User: The target is the hemoprotein beta-component of NADPH-dependent sulfite reductase, from Gammaproteobacteria. The enzyme reduces sulfite to sulfide, and the sequence here may be only one domain of it. The starting binder is an antibody Fv, heavy-chain variable domain first, then light.

Target sequence: MWQSHVAEVGLVGKAPDRYNLHLGGNKEGTRVPKMYKENISSAQILEELDLLVEQWSQDRKADEAFGDFVIRAGVVPEVLVSKRDFHA

Starting heavy-chain and light-chain sequences: VH: EVQLVESGGGLVQPGGSLRLSCAASGFTFDNYYMHWVRQAPGKGLEWVAATLASIGVSTYADSVKGRFTISADTSKNTAYLQMNSLRAEDTAVYYCARLDFFSDNRRFYWGQGTLVTVSS VL: DIQMTQSPSSLSASVGDRVTITCRASQSISSRLAWYQQKPGKAPKLLIYSASTLESGVPSRFSGSRSGTDFTLTISSLQPEDFATYYCQQSRLRLTFGQGTKVEIK

Structure prediction before any mutation:
Amino acid sequence: MWQSHVAEVGLVGKAPDRYNLHLGGNKEGTRVPKMYKENISSAQILEELDLLVEQWSQDRKADEAFGDFVIRAGVVPEVLVSKRDFHA
Amino acid sequence: EVQLVESGGGLVQPGGSLRLSCAASGFTFDNYYMHWVRQAPGKGLEWVAATLASIGVSTYADSVKGRFTISADTSKNTAYLQMNSLRAEDTAVYYCARLDFFSDNRRFYWGQGTLVTVSS
Amino acid sequence: DIQMTQSPSSLSASVGDRVTITCRASQSISSRLAWYQQKPGKAPKLLIYSASTLESGVPSRFSGSRSGTDFTLTISSLQPEDFATYYCQQSRLRLTFGQGTKVEIK
């Protein structure tokens, strides 16, 4: 149930102004974002993202993309590329 | 060159409505965090609302929740602030501002402002 | 929300004076603090970002520093064009501003 996302961030609509927020994708789209919070409003999404982007800006390693940061910081677990998962 | 041009300000009676526009040039809205900030005459700066246009989510200051709606039209590179149920305390110069959402550069680009006067 | 307590609310100084303006954050904001100059009828102009980084084109007499949650803007030798109101702004969470410091030149 994918409605819209930036490649690093995805939303899944649940009800009017209710979404599941997914994080940890990459700009290339080869790593699928993982659900981070469920059934939250647009305002709550923006507040969560604002906080996380501030933490990323504060704590990022050189050249670390936002999607990579949220995995490294333990905000969401690493989402494996599905092709690799199936071959293992 | 990044430019932001606000328009739509004017004189309006209490209880009225007004829609502000912020036309952007020199960049496209992809992943930009657009803000409205206001300044009442002789007062300091007060954040009003923000939107991340690419995913269509917004947040608001408590003083304007339920009355104001921020939005963006990425095809027109324009952000909007719909202001309803206006009160005298909403009188201010309204600035739009831009922040690159996925940047560690917390540098804001500001427009010139548009005056909203709420008076009988 | 993070409260920004800015002091003083106003000051008067002579050309050539050293001027110091402070902001205190109610909780840690790391170095996510900016300083702005605003002249009457104009939009705020960025002076300092990341607590101490001078914006391109801003005179070197402006500097910023941080000690914990205390932040300082310094003008080492006040010039006539520095008559303005100065604001601090934190950007760690929802944006908040200090109440401003009006600098009057005598």
């Amino acid at each position: 149930m994918w409605q819209s996302h930036v490649a690093e961030v995805g939303l899944v609509g649940k009800a009017p102004d209710r979404y599941n927020l997914h994080l940890g994708g990459n700009k290339e789209g080869t790593r699928v974002p993982k659900m981070y919070k469920e059934n939250i409003s647009s305002a709550q999404i923006l507040e969560e993202l604002d906080l996380l982007v501030e933490q990323w800006s504060q704590d990022r390693k050189a050249d670390e993309a936002f999607g990579d940061f949220v995995i490294r910081a333990g905000v969401v677990p690493e989402v494996l590329v599905s092709k690799r998962d199936f071959h293992a | 060159e990044v430019q932001l041009v606000e328009s739509g300000g004017g004189l309006v009676q209490p209880g009225g409505s007004l829609r502000l526009s912020c036309a952007a040039s020199g960049f496209t809205f992809d992943n930009y965090y657009m803000h409205w900030v206001r300044q009442a005459p002789g007062k300091g700066l007060e954040w009003v609302a923000a939107t991340l246009a690419s995913i269509g989510v917004s947040t608001y200051a408590d003083s304007v929740k339920g009355r104001f709606t921020i939005s963006a039209d990425t095809s027109k590179n324009t952000a909007y602030l719909q202001m309803n149920s206006l009160r005298a305390e909403d009188t201010a110069v309204y600035y739009c501002a831009r922040l690159d959402f996925f940047s560690d550069n917390r540098r804001f680009y500001w427009g010139q402002g548009t005056l909203v006067t709420v008076s009988s | 929300d993070i409260q920004m307590t800015q002091s003083p609310s106003s000051l008067s100084a002579s050309v050539g004076d050293r001027v110091t303006i402070t902001c205190r954050a109610s909780q840690s904001i790391s170095s996510r603090l900016a300083w702005y100059q605003q002249k009457p009828g104009k939009a705020p102009k960025l002076l300092i970002y990341s607590a101490s980084t001078l914006e391109s084109g801003v005179p070197s007499r402006f500097s910023g520093s941080r000690s914990g949650t205390d932040f300082t803007l310094t003008i080492s030798s006040l010039q006539p064009e520095d008559f303005a109101t100065y604001y601090c702004q934190q950007s760690r969470l929802r944006l908040t501003f200090g109440q401003g410091t009006k600098v009057e030149i005598k």

What does the site look like?

Advisor: It is mostly helical. Target residues Ser42 to Ser57 supply a greasy face (Ile45, Leu46, Leu49, Val53, Trp56) with acids beside it (Glu47, Asp50, Glu54). Phe66, the strand residues Val9 and Leu11, and the stretch from Trp2 to Val6 complete it. In the starting design, heavy-chain Tyr33, Val57 and Thr59 sit on Leu46, Phe101 on Leu49 and Val53, and Phe102 on Trp56 and Phe66, while Asp104 forms a salt bridge with target Arg60. Binder numbering runs sequentially along each chain. All structures here are modelled, and any effect on binding is a computed prediction, not a measurement.

User: Start with light-chain S91D. What happens?

Advisor: Ser91, in CDR-L3, has no steady contact with the target. The mutant scores about level with the incumbent in the predictions, so the starting design stays. Asp91 only grazes target Asp50, and so slight a contact probably explains the small effect.

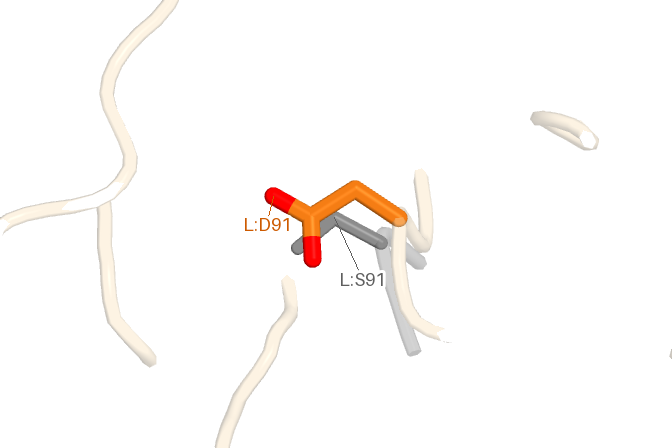
Light-chain S91D, old side chain in gray and new one in orange; target residues would be blue, but none is close enough to be drawn. Here and below, any dashes link polar atoms that lie close in one sampled model; some don't hold up in repeat predictions, and the text doesn't count them.

User: Next, heavy-chain V57T + R106Y on the starting design?

Advisor: Val57, in CDR-H2, packs against target Ser42, Ile45 and Leu46. Arg106, in CDR-H3, lightly touches Asp50 and Val53. The modelled interaction gets far weaker, and the incumbent stays. The mutant's pose is too uncertain to read new contacts from, and the pair alone can't show which edit does the harm.

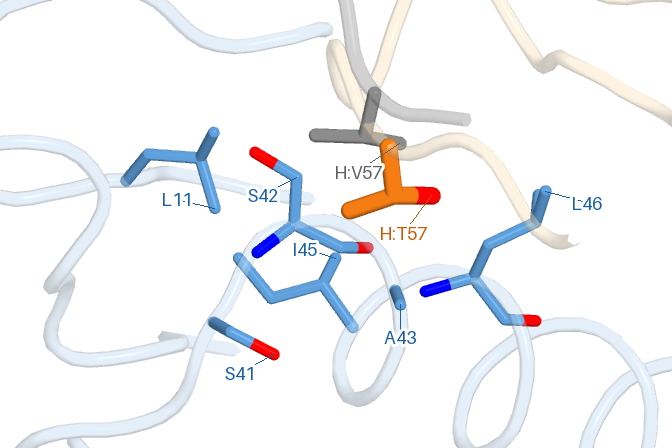
Heavy-chain V57T from the V57T + R106Y mutant, laid onto the earlier pose near target Ser42, Ile45 and Leu46.

User: What about heavy-chain L52A + F101L with light-chain S91K?

Advisor: Leu52 brushes target Leu46 and Leu49, Phe101 packs on Leu49 and Val53, and light-chain Ser91 still has no steady partner. This mutant is a poorer predicted binder, so it is dropped. No reliable contacts come with it. Both heavy-chain edits shrink a hydrophobic side chain, which may cost packing, but the three edits can't be separated.

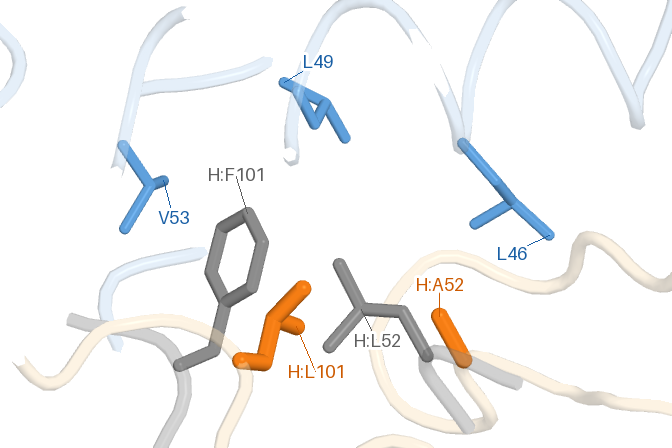
Heavy-chain L52A and F101L beside target Leu46, Leu49 and Val53.

User: And heavy-chain A50E by itself?

Advisor: Ala50 is a small CDR-H2 residue that just reaches target Leu46. The edit is predicted to impair binding severely, and the incumbent holds. The model gives no dependable placement for Glu50. A likely reason is that a larger, charged side chain suits the space beside a leucine badly.

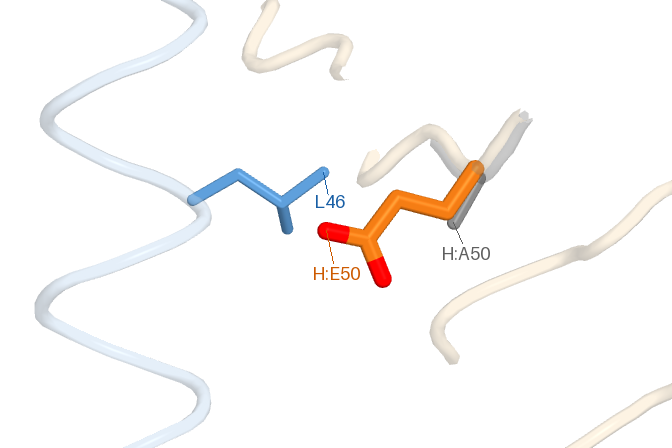
Heavy-chain A50E, laid onto the earlier pose beside target Leu46.

User: Can V57T be tried alone in the heavy chain?

Advisor: Yes, and the same contacts are at stake: target Ser42, Ile45 and Leu46. The mutant scores far below the incumbent in the predictions, so Val57 stays. The new contacts can't be trusted, but the edit is now isolated: V57T is enough to cause a large predicted loss, and R106Y remains unjudged. Threonine is close to valine in size but polar, so the likely cost is a hydroxyl placed against Ile45 and Leu46.

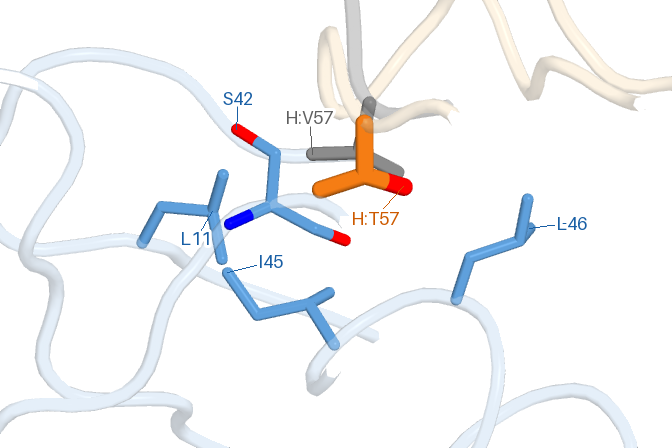
Heavy-chain V57T as a single edit, laid onto the earlier pose near target Ser42, Ile45 and Leu46.

User: How about heavy-chain S58R + light-chain R92N?

Advisor: Heavy-chain Ser58 lightly touches target Ser42, Ala43 and Leu46; light-chain Arg92 does the same with Asp50 and Leu51. Predicted binding drops a long way, and neither edit is kept. With no settled pose, the blame can't be divided. One plausible contributor is the loss of a positive charge near Asp50.

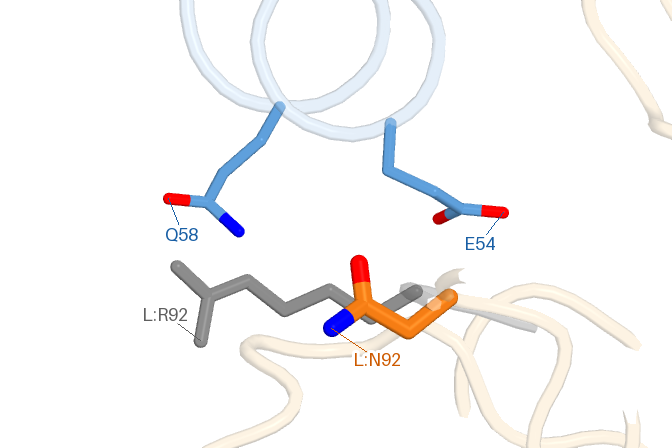
Light-chain R92N, laid onto the earlier pose near target Glu54 and Gln58.

User: Then heavy-chain L52H + S54D?

Advisor: Leu52 skims target Leu46 and Leu49, and Ser54 skims Val6. As a predicted binder, the double mutant is far poorer than the incumbent, which remains the starting design. The modelled position is again too doubtful for a contact list. Both edits put more polar groups near hydrophobic target residues, a possible cause, though neither is tested alone.

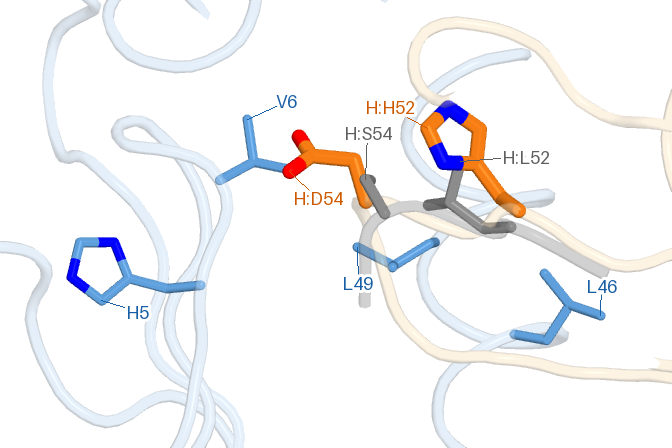
Heavy-chain L52H and S54D, laid onto the earlier pose near target His5, Val6, Leu46 and Leu49.

User: Would asparagine do at heavy-chain 57? Say V57N + S103M.

Advisor: Val57 has its usual partners, target Ser42, Ile45 and Leu46, and Ser103 lightly meets Trp56. The modelled interaction becomes much weaker, so the incumbent is unchanged. No new contacts can be read with confidence. Asparagine, like threonine, is polar where the target is greasy, which fits the loss, but S103M could contribute.

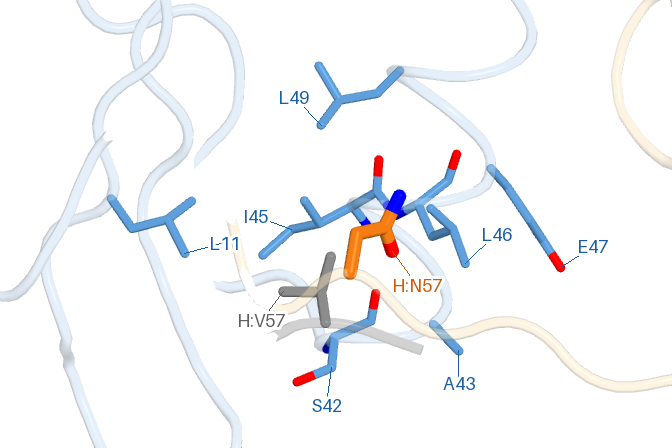
Heavy-chain V57N, laid onto the earlier pose near target Ser42, Ile45, Leu46 and Leu49.

User: And heavy-chain Y33R + V57T + F101I?

Advisor: Tyr33 packs on target Leu46, Val57 on Ser42, Ile45 and Leu46, and Phe101 on Leu49 and Val53. The triple mutant is predicted to bind far less well and is set aside. Its pose is unreliable too. V57T alone already brings a large predicted loss, so this result says little about Arg33 or Ile101.

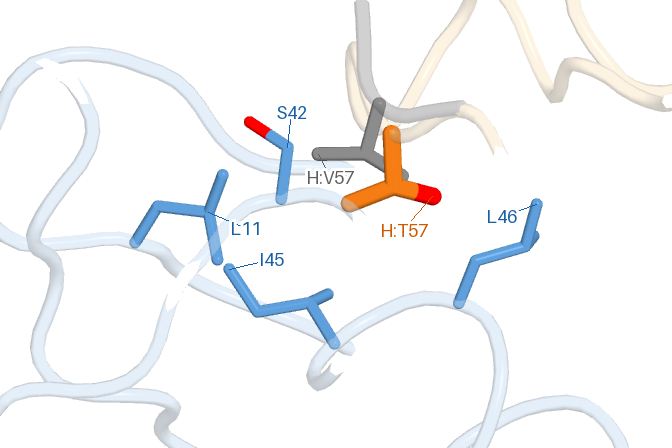
Heavy-chain V57T from the Y33R + V57T + F101I mutant, laid onto the earlier pose near target Ser42, Ile45 and Leu46.

User: Back to heavy-chain 106, with R106W alone?

Advisor: Arg106 makes only light contact with target Asp50 and Val53. This edit is predicted to improve binding greatly, and the mutant becomes the incumbent. Trp106 packs on Glu54, and light-chain Arg92 gains a salt bridge with that same acid. The broad tryptophan surface probably packs better than the arginine did.

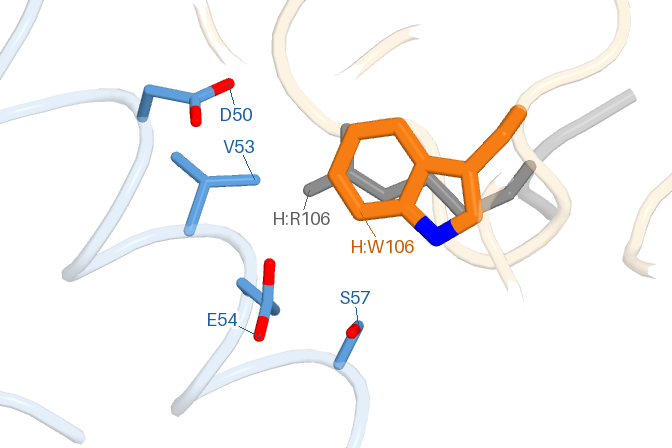
Heavy-chain R106W near target Asp50, Val53, Glu54 and Ser57.

User: With Trp106 kept, what does heavy-chain Y33L + I55L do?

Advisor: Tyr33 packs on target Leu46, and Ile55 on Val9 and Leu11. The double mutant is a better predicted binder, so both edits are carried forward. Leu33 touches Leu46 only lightly, while Leu55 keeps both of its partners. Elsewhere, Phe101 gains Asp50 and Trp106 gains Val53, but Phe102 loses Trp56. These mixed changes don't show which edit helps.

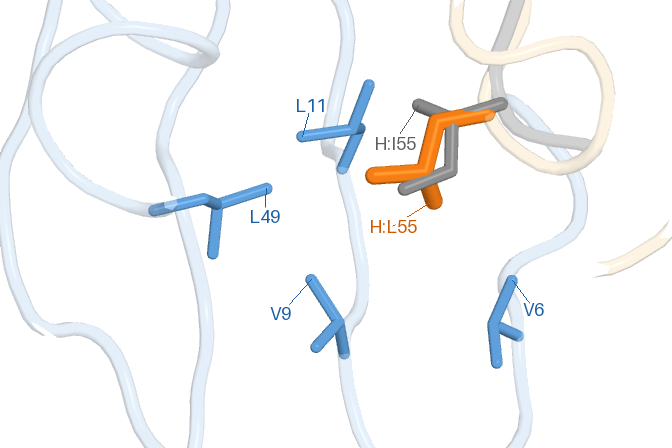
Heavy-chain I55L near target Val6, Val9, Leu11 and Leu49.

User: Now add heavy-chain F102W with light-chain S30K + R32H?

Advisor: In the incumbent, Phe102 packs on target Val53 and Phe66. Light-chain Ser30 hydrogen-bonds to Gln58, and light-chain Arg32 forms salt bridges with Asp50 and Glu54. The new mutant scores above the incumbent in the predictions and replaces it, with all three edits kept. Trp102 reaches His5, Leu49, Val53 and Phe66. Lys30 makes a salt bridge with Glu54, His32 hydrogen-bonds to Glu54, and light-chain Arg92 pairs with Asp50. There are losses as well: Asp104 gives up Arg60, and both Phe101 and Trp106 give up Val53. The larger aromatic surface at 102 may help, but its share can't be separated from the light-chain edits.

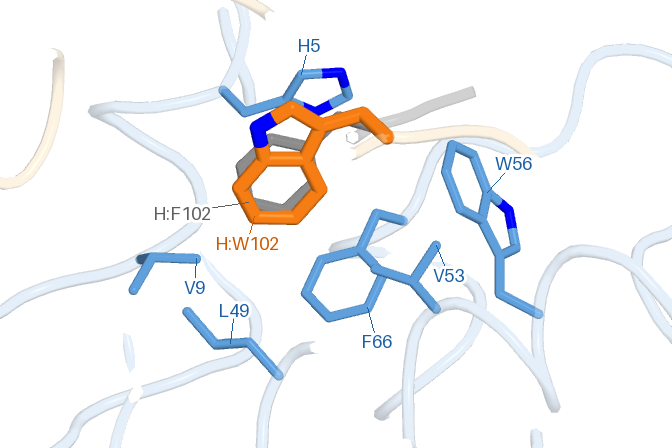
Heavy-chain F102W near target His5, Leu49, Val53, Trp56 and Phe66.

User: From there, heavy-chain T59W + D104P with light-chain K30S?

Advisor: Thr59 packs on target Ala43 and Leu46. Asp104 packs on Ser57 and hydrogen-bonds to it through its backbone, and light-chain Lys30 holds its salt bridge with Glu54. Predicted binding falls sharply, so the incumbent keeps its place. The pose shifts. Trp59 packs on Ser42 and Leu46 and hydrogen-bonds to the backbone of Ser42, Pro104 keeps only the packing on Ser57, and Ser30 hydrogen-bonds to Glu54. Meanwhile Leu52 loses Leu46, and Val57 loses Ile45 and Leu46. The bulk of Trp59 may be disturbing these neighbours.

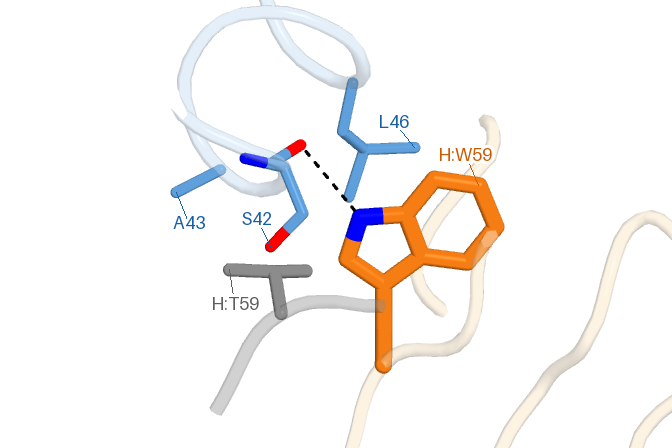
Heavy-chain T59W from the mutant that also carries D104P and K30S, near target Ser42, Ala43 and Leu46.

User: Does leaving light-chain Lys30 in place change that? Just heavy-chain T59W + D104P.

Advisor: The starting contacts are the same: Thr59 on target Ala43 and Leu46, Asp104 on Ser57. The mutant is still a far poorer predicted binder than the incumbent, so K30S isn't needed for the large loss. Lys30 now packs on Glu54, and light-chain Arg92 gains a salt bridge there, yet Leu52 and Val57 lose the same hydrophobic contacts as before. Crowding by Trp59 remains a reasonable inference, with D104P a possible partner in the damage.

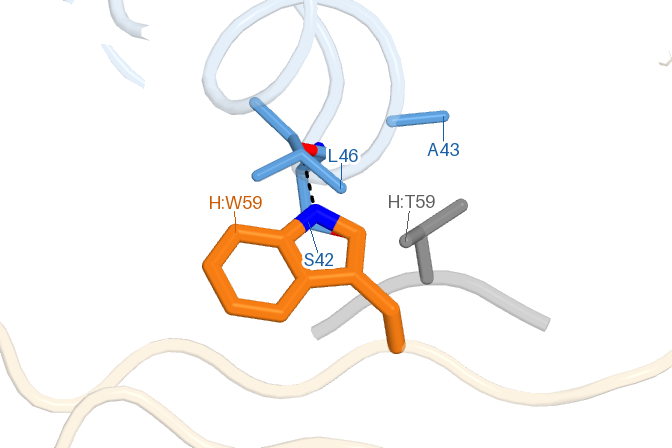
Heavy-chain T59W from the T59W + D104P mutant, near target Ser42, Ala43 and Leu46.

User: And heavy-chain T59W + W102F, leaving Asp104 alone?

Advisor: Thr59 packs on target Ala43 and Leu46, and Trp102 on His5, Leu49, Val53 and Phe66. The modelled interaction is again much weaker, and the incumbent stands. The pose shifts, Trp59 makes the same contacts as before, and Phe102 packs on Val9, Val53 and Phe66, without His5 or Leu49. Leu52 and Val57 once more lose Leu46, and Val57 also loses Ile45. Trp59 may again be too bulky, though the smaller ring at 102 could share the blame.

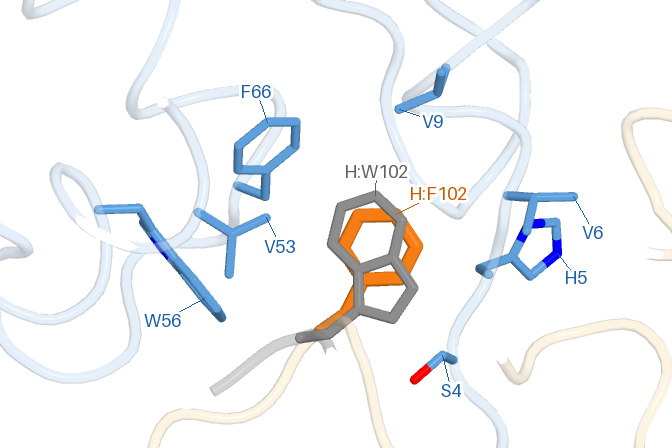
Heavy-chain W102F near target His5, Val9, Val53, Trp56 and Phe66.

User: So which design comes out best overall, and what does it carry?

Advisor: The best is the mutant that added F102W, S30K and R32H. Against the start it carries heavy-chain Y33L, I55L, F102W and R106W, plus light-chain S30K and R32H, and it is a far better predicted binder.

Final heavy-chain and light-chain sequences: VH: EVQLVESGGGLVQPGGSLRLSCAASGFTFDNYLMHWVRQAPGKGLEWVAATLASLGVSTYADSVKGRFTISADTSKNTAYLQMNSLRAEDTAVYYCARLDFWSDNWRFYWGQGTLVTVSS VL: DIQMTQSPSSLSASVGDRVTITCRASQSIKSHLAWYQQKPGKAPKLLIYSASTLESGVPSRFSGSRSGTDFTLTISSLQPEDFATYYCQQSRLRLTFGQGTKVEIK

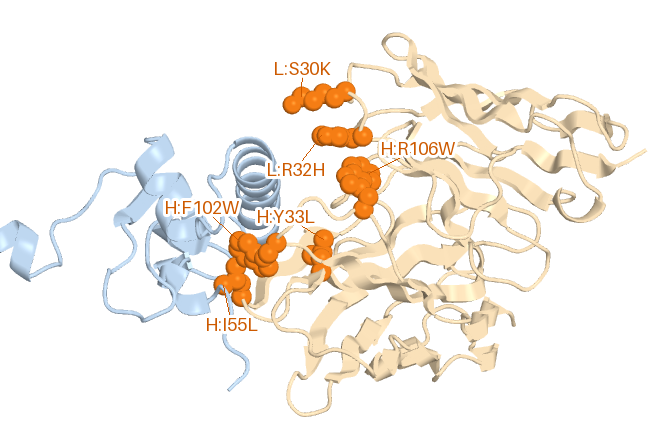
The whole final complex, target in pale blue and binder in pale orange, with the side chains that differ from the start as orange spheres.

User: What does this target want from a binder?

Advisor: The predictions favor a greasy heavy-chain centre flanked by light-chain groups that can pair with acids. Heavy-chain 57 is the clearest position: keep valine against Ile45 and Leu46, and avoid polar replacements. Threonine fails there alone, and asparagine fails in company. Keep heavy-chain 50 small and uncharged, since glutamate alone does great predicted harm.

At heavy-chain 106, tryptophan is clearly favored over arginine, although it is not among the main contacts of the final pose; tyrosine is unresolved. At 102, a large aromatic is favored, with tryptophan ahead of phenylalanine only in combined edits. Leu52 and Phe101 supply hydrophobic packing on the helix, and their replacements lose only in combinations. Leu55 covers Val9, but its benefit can't be separated from that of Leu33. Threonine suits 59: every mutant with tryptophan there does far worse, always alongside another edit.

On the light chain, Lys30, His32 and Arg92 face Glu54 and Asp50, so positive or hydrogen-bonding side chains make sense, though none is proven alone. Position 91 matters little, at least for aspartate. Above all, avoid polar or charged groups against the Leu46 patch, and bulk that pushes Val57 and Leu52 off it.